The starting design was a 92-residue minibinder that laid its first two helices against a largely helical surface of an Arc-like DNA binding domain-containing protein from Acinetobacter.

Target sequence: MSNQADHTIVRLRVPPELKKQIEESAEQNNRSQSAEMVARLEKSFENNIPSALVSEYMQAVEEKNDMIKKQLEISNLLVLKLAEKLPDDDPSKSKMLELINQLN

Starting binder sequence: SEKNLAIALVEVVKETLQFMTLDELIAVSDEILEFVDSKEFKNLAKKVDKKRAKLKKAGLSDKKTEKIIHKISKKEARKFIKRVLKELRANQ

The two are predicted to dock like this:
């Protein structure tokens, strides 16, 4: 049990949906709503991901996405050049053009 | 036919994108454009058409025949693209 003489009161306006989540979680953990909120806030300060790792990961994702977009552009240009070799009335031309990808 | 092979070449390129550099993709694309105008390509397309005729003469439905022809066309497309990539990587 914490020493309550050292605690202070902080007042928060809580949306109804969050209030319900706090109530349910406090009951599951057999503690007051105040104790539940304090525990979650304390854990939130412990769960930091170093910003350098996040930045490095996001850069790698962006580089991979950029490469994929360029690969699709080049492959779609190949499709267009091959389709140009077909007569406009050839049914295979529309089938070939269906191979043009949007980013997926 | 030429159309089946051209479509198969594009399909194999798109399936292989994650295994190629951008420079390799550009070179493979140029080789495909040259290949489809070649006599070798026309002769390959004739072989595929002869296979189609044999399958139809053997009584296969059009649907089953075209499924087999698509598989054969992709097999030939994979051979070509694998050969081009092998040559490109040997010179790099």
């Amino acid at each position: 049990m914490s020493n309550q003489a050292d605690h202070t009161i902080v007042r928060l306006r809580v949306p109804p949906e969050l209030k319900k989540q706090i109530e349910e979680s406090a009951e599951q953990n057999n503690r007051s709503q105040s104790a539940e909120m304090v525990a979650r806030l304390e854990k939130s300060f412990e769960n930091n991901i170093p910003s350098a790792l996040v930045s490095e990961y996001m850069q790698a994702v962006e580089e991979k996405n950029d490469m994929i977009k360029k690969q699709l552009e080049i492959s779609n240009l190949l499709v267009l050049k091959l389709a140009e070799k077909l007569p406009d009335d050839d049914p295979s031309k529309s089938k070939m053009l269906e191979l043009i990808n949007q980013l997926n | 036919s030429e159309k089946n092979l051209a479509i198969a070449l594009v399909e194999v390129v798109k399936e292989t994108l994650q295994f190629m550099t951008l420079d390799e993709l550009i070179a493979v694309s140029d080789e495909i454009l040259e290949f489809v105008d070649s006599k070798e390509f026309k002769n390959l397309a004739k072989k595929v058409d002869k296979k189609r005729a044999k399958l139809k003469k053997a009584g296969l439905s059009d649907k089953k025949t075209e499924k087999i022809i698509h598989k054969i066309s992709k097999k030939e497309a994979r051979k070509f693209i694998k050969r081009v990539l092998k040559e490109l990587r040997a010179n790099q």

All structures were predicted, and every effect came from comparing computed interfaces rather than from measurement.

On binder helix 1, Ile7, Val10 and Glu11 met a patch around target Val79, Met96 and Leu99. The following loop hydrogen-bonded to target Gln71, and helix 2 covered target Ile74, Leu78 and Leu82. Salt bridges joined binder Lys3 to target Asp90 and binder Asp37 to target Lys85.

Step 1 combined the binder mutations V10A and L17K, and predicted affinity improved greatly. Val10 had rested on target Val79 and Leu99, whereas Ala10 only grazed them. Lys17 kept the backbone hydrogen bond to target Gln71 and also reached target Leu72. Binder Val13 and Lys14 gained contacts with target Leu78 and Val79, respectively, suggesting that a smaller residue let helix 1 settle closer, although neither mutation was tested alone. This variant became the current lead.

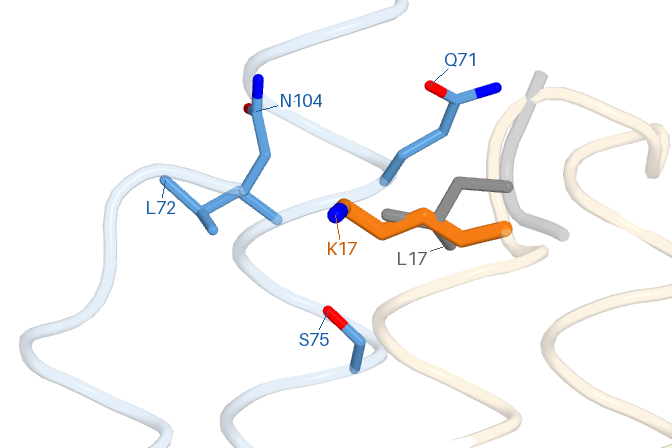
L17K beside target Gln71 and Leu72, with the old side chain gray, the new one orange and target residues blue. Only one of the repeated predictions is pictured each time, with dashes for its possible hydrogen bonds; a bond that most other predictions lack is treated as absent in the text.

Once K3G and K17F were introduced in step 2, the binder was predicted to hold neither more tightly nor more weakly. Gly3 gave up the salt bridge to target Asp90, while Phe17 retained the lysine's contacts and added target Ser75. Either both changes mattered little or they offset each other, and neither was kept.

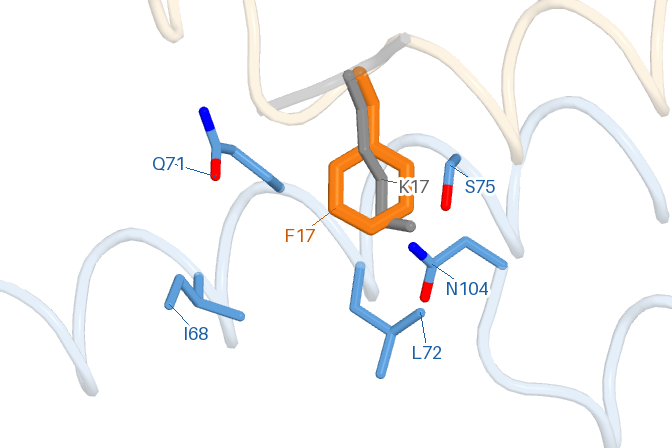
K17F among target Gln71, Leu72 and Ser75.

In step 3, I32W with V36M was a severe setback for predicted binding. Binder Ile32 had contacted target Leu78 and Leu82, and binder Val36 target Leu82 and Lys85. The variant could not be placed reliably on the target and was discarded. Tryptophan may have been too bulky to fit between the helices.

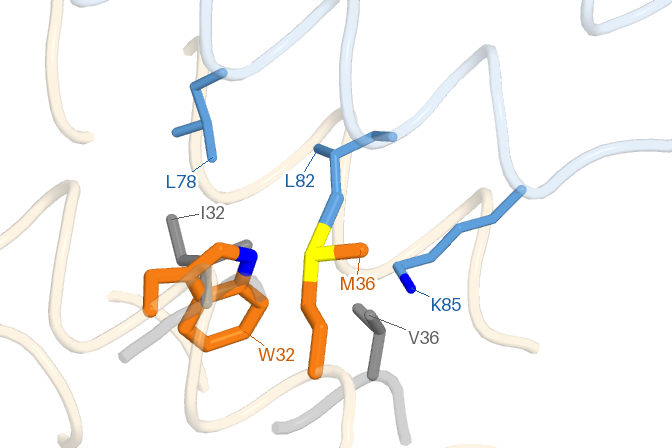
I32W and V36M near target Leu78, Leu82 and Lys85.

When step 4 made I7A and I32E, the modelled interaction was badly undermined, and no dependable binding geometry remained. Alanine shortened a side chain that had touched target Ser92 and Met96, while glutamate put a charge where isoleucine had met target Leu78 and Leu82. Lost packing or the cost of burying a charge could each explain the result.

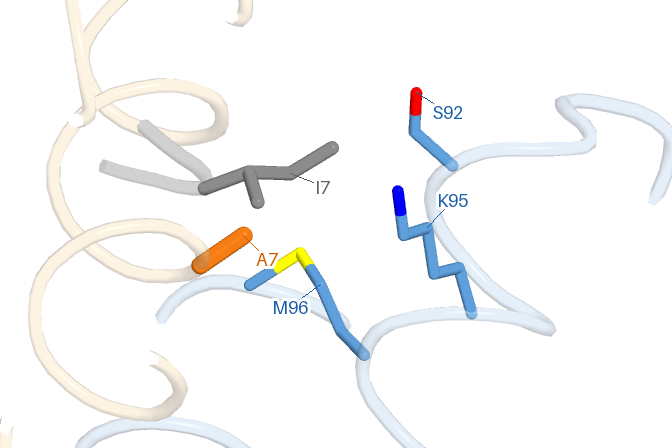
I7A beside target Ser92, Lys95 and Met96.

The step 5 variant, carrying E11M and K17L, underperformed the current lead in predicted binding. Met11 lay against target Leu99 as glutamate had. Leu17 kept its backbone bond but traded packing against target Gln71 and Leu72 for Ser75. That shift hinted that lysine suited the loop better, although E11M may have contributed.

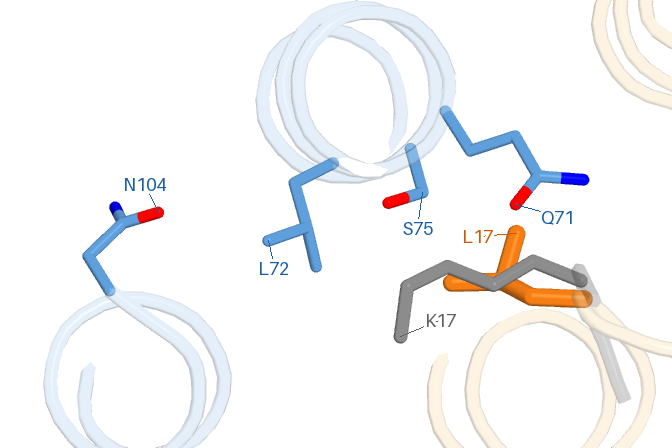
K17L with target Gln71, Leu72 and Ser75.

For S29N with D37Q, in step 6, computed affinity was heavily compromised. Binder Ser29 had sat against target Leu78, and binder Asp37 had paired with target Lys85. No trustworthy complex emerged, so crowding by asparagine and loss of the charge pair were only possible explanations. The step 1 design remained the current lead.

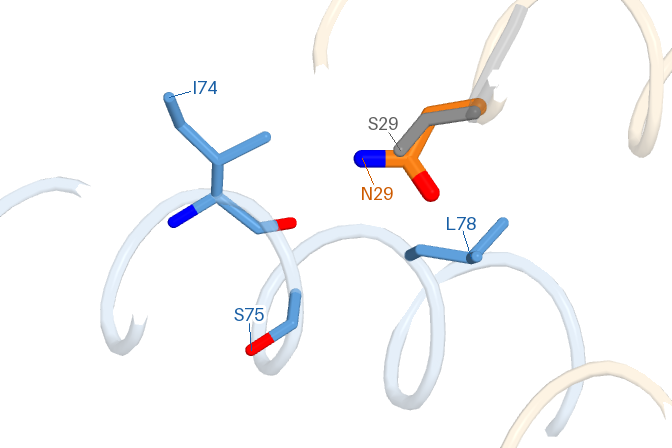
S29N laid onto the earlier design's pose, near target Ile74, Ser75 and Leu78.

With K3G and I7L introduced in step 7, the design became a tighter binder in the model. Gly3 replaced the salt bridge to target Asp90 with a backbone hydrogen bond to target Ser92. Leu7 touched target Lys95 as well as Ser92 and Met96, and binder Ala6 and Ala10 settled onto target Met96 and Val79, respectively. K3G had brought no net gain in step 2, so the benefit may have required leucine. Both mutations were carried forward into the current lead.

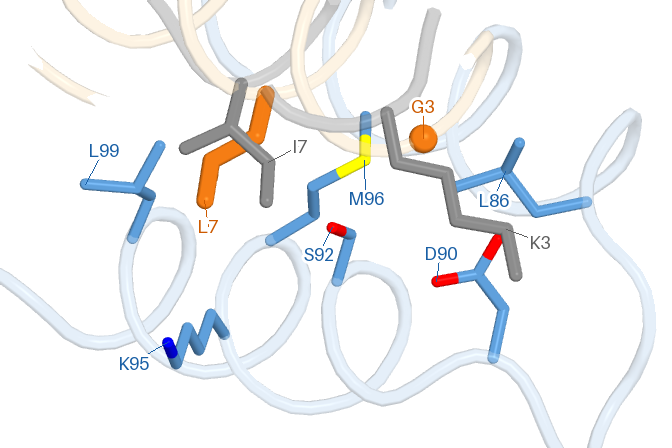
K3G and I7L near target Asp90, Ser92, Lys95 and Met96.

Introduced in step 8, S29A and V36R were together neutral for predicted binding and were not retained. Ala29 still met target Leu78, and Arg36 still met target Leu82 and Lys85. The hydrocarbon portion of arginine presumably stood in for valine.

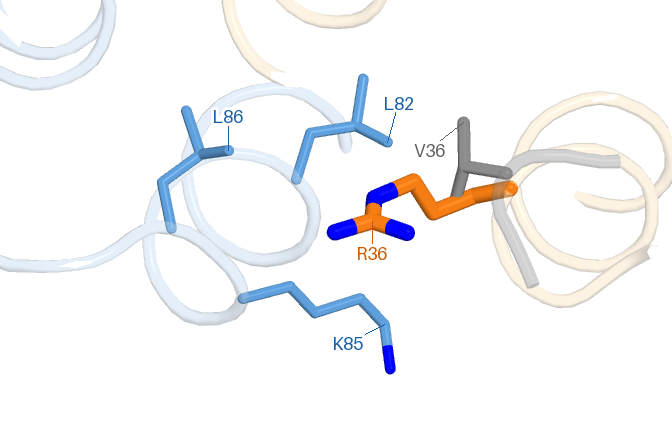
V36R beside target Leu82, Lys85 and Leu86.

After A6M and I26Q were made in step 9, the computed interaction stayed about as strong as in the current lead. Met6 reached target Leu82, Lys85 and Leu86 instead of Met96, while Gln26 nearly lost the contact isoleucine had made with target Ile74. A gain on one helix may have balanced a loss on the other.

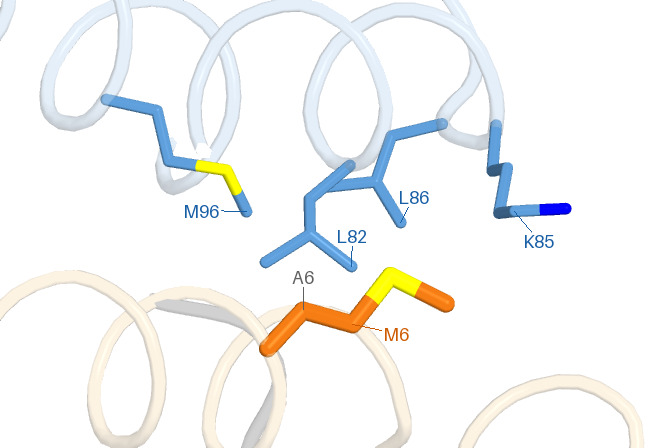
A6M among target Leu82, Lys85, Leu86 and Met96.

Carrying K17T and L25Y, the step 10 variant fell far short of the current lead in predicted binding. Thr17 lacked the hydrogen bonds that Lys17 made in the current lead to target Gln71 and the backbone of target Asn104. Tyr25 kept leucine's contacts with target Gln71 and Ile74 and bonded to target Ser75, yet binder Leu7, Ala10 and Val13 each lost packing. The larger ring may have pushed helix 1 out of place.

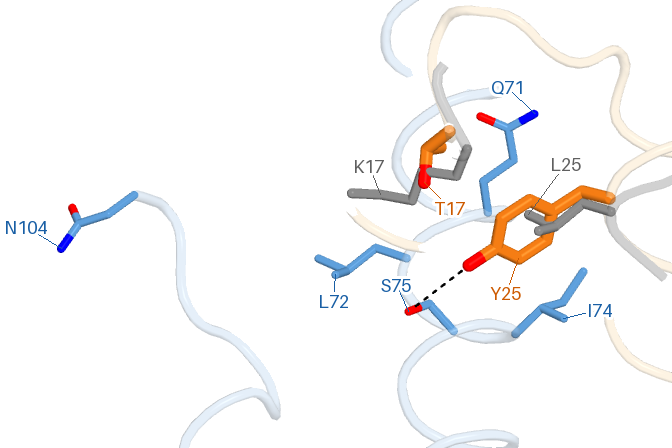
K17T and L25Y near target Gln71, Ile74, Ser75 and Asn104.

Step 11 paired A6V with E11L, and expected affinity was essentially unaltered. Val6 added target Leu82 and Leu86 to its contact with Met96, and Leu11 stayed on target Leu99, but binder Ala10 slipped off target Val79. The extra hydrophobic surface brought no evident advantage.

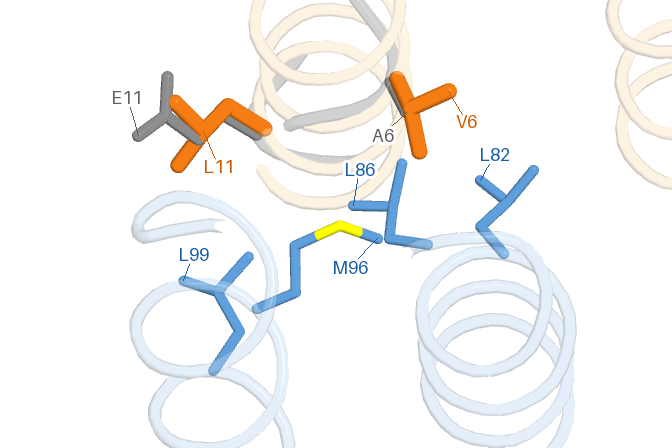
A6V and E11L with target Leu82, Leu86, Met96 and Leu99.

Once step 12 introduced M20A and L25F, the binder was predicted to be much weaker. Met20 had only brushed target Gln71, and Ala20 made no consistent contact. Phe25 extended to target Ser75, while binder Lys14 and Lys17 lost hydrogen bonds to target Asn104 and Gln71, respectively. As with tyrosine, a ring at position 25 seemed to disturb its neighbours, though losing methionine could also have altered the loop.

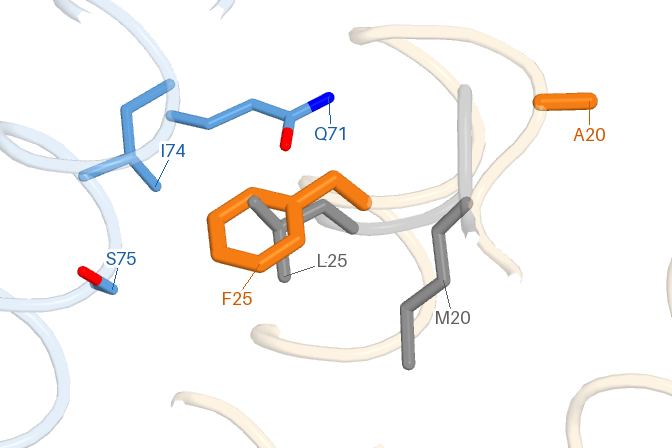
M20A and L25F beside target Gln71, Ile74 and Ser75.

In step 13, N4D with I26L was a neutral change for modelled binding. Binder residue 4 hardly reached target Ser92 in either form, and Leu26 covered target Ile74 as isoleucine had. The step 7 design remained the current lead.

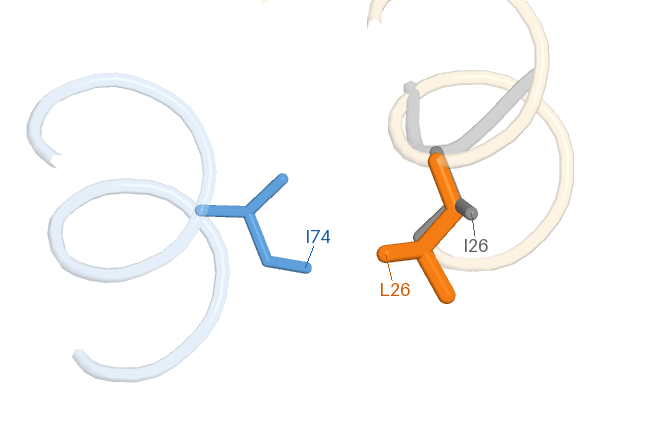
I26L next to target Ile74.

When G3Q and K17H were made in step 14, the predicted interaction weakened. Gln3 touched target Leu86 and Asp90 but lacked glycine's backbone bond to target Ser92. His17 lay against target Gln71 and Ser75 without lysine's hydrogen bonds to target Gln71 and Asn104. The new packing apparently did not repay the lost polar contacts.

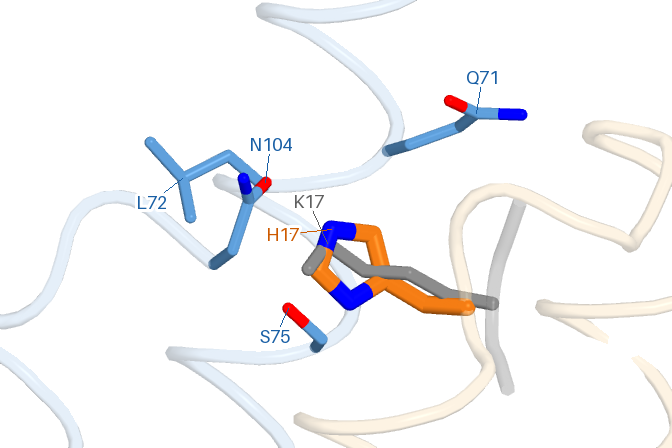
K17H among target Gln71, Ser75 and Asn104.

The step 15 variant, bearing G3S and H70K, roughly matched the current lead in computed binding. Ser3 exchanged the bond to target Ser92 for contact with target Leu86, which suggested that the bond was dispensable. Binder residue 70, on helix 4, had no stable contact with the target before or after.

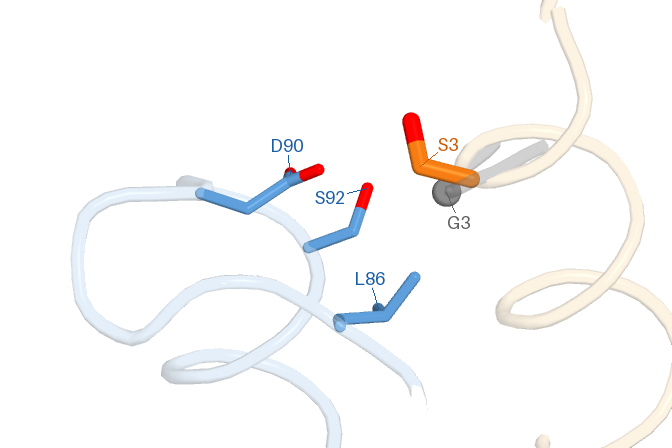
G3S near target Leu86, Asp90 and Ser92.

For A10I with L25I, in step 16, predicted affinity dropped sharply. Ile10 reached beyond target Val79 to Leu82, Met96 and Leu99, but binder Leu7, Glu11 and Val13 lost contacts, as though the larger residue propped the helix away. That reading agreed with step 1. Ile25 still met target Gln71 and Ile74, although its different branching could have shared the blame.

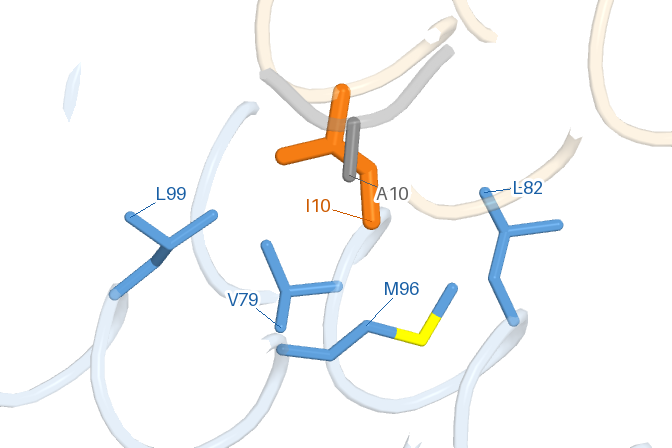
A10I among target Val79, Leu82, Met96 and Leu99.

With A6F and K14R introduced in step 17, the modelled binder was about as tight as before. Phe6 spread from target Met96 onto Leu82, Lys85 and Leu86. Arg14 kept lysine's bonds to target Asn76 and Asn104 and added backbone partners at target Leu99 and Gln102, but left target Val79, while binder Leu7 left target Ser92. The contacts did not make clear why the additions yielded no gain.

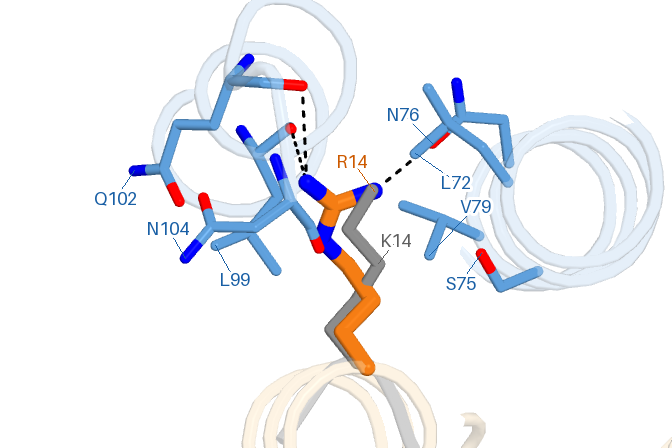
K14R with target Asn76, Leu99, Gln102 and Asn104.

The best design overall was that of step 7, which carried K3G, I7L, V10A and L17K. Its interface was modelled with confidence, and its predicted binding was far better than that of the start.

Final binder sequence: SEGNLALALAEVVKETKQFMTLDELIAVSDEILEFVDSKEFKNLAKKVDKKRAKLKKAGLSDKKTEKIIHKISKKEARKFIKRVLKELRANQ

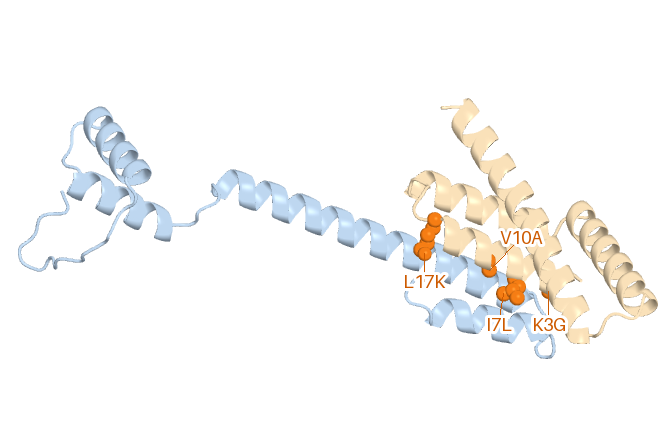
The final complex, with the target pale blue, the binder pale orange and side chains that differ from the start as orange spheres.

Because mutations came in pairs, preferences at single positions remained inferences. On binder helix 1, the predictions favored a close fit: glycine or serine at position 3, leucine at 7 against target Met96, and alanine at 10 against target Val79. They favored a long hydrogen-bond donor, lysine or arginine, at 14 near target Asn76, and lysine at 17 between target Gln71 and Asn104, though phenylalanine was tolerated there. Positions 6 and 11 accepted hydrophobic replacements without net benefit.

On helix 2, the predictions favored aliphatic side chains at binder positions 22, 25, 32 and 33 along the target helix bearing Ile74, Leu78 and Leu82, with a small residue at 29 and Asp37 opposite target Lys85. Positions 26 and 36 were more forgiving. The changes they disfavored were added bulk at 10, a ring or beta branch at 25, tryptophan or glutamate at 32, and enlarging residue 29 while removing the charge at 37.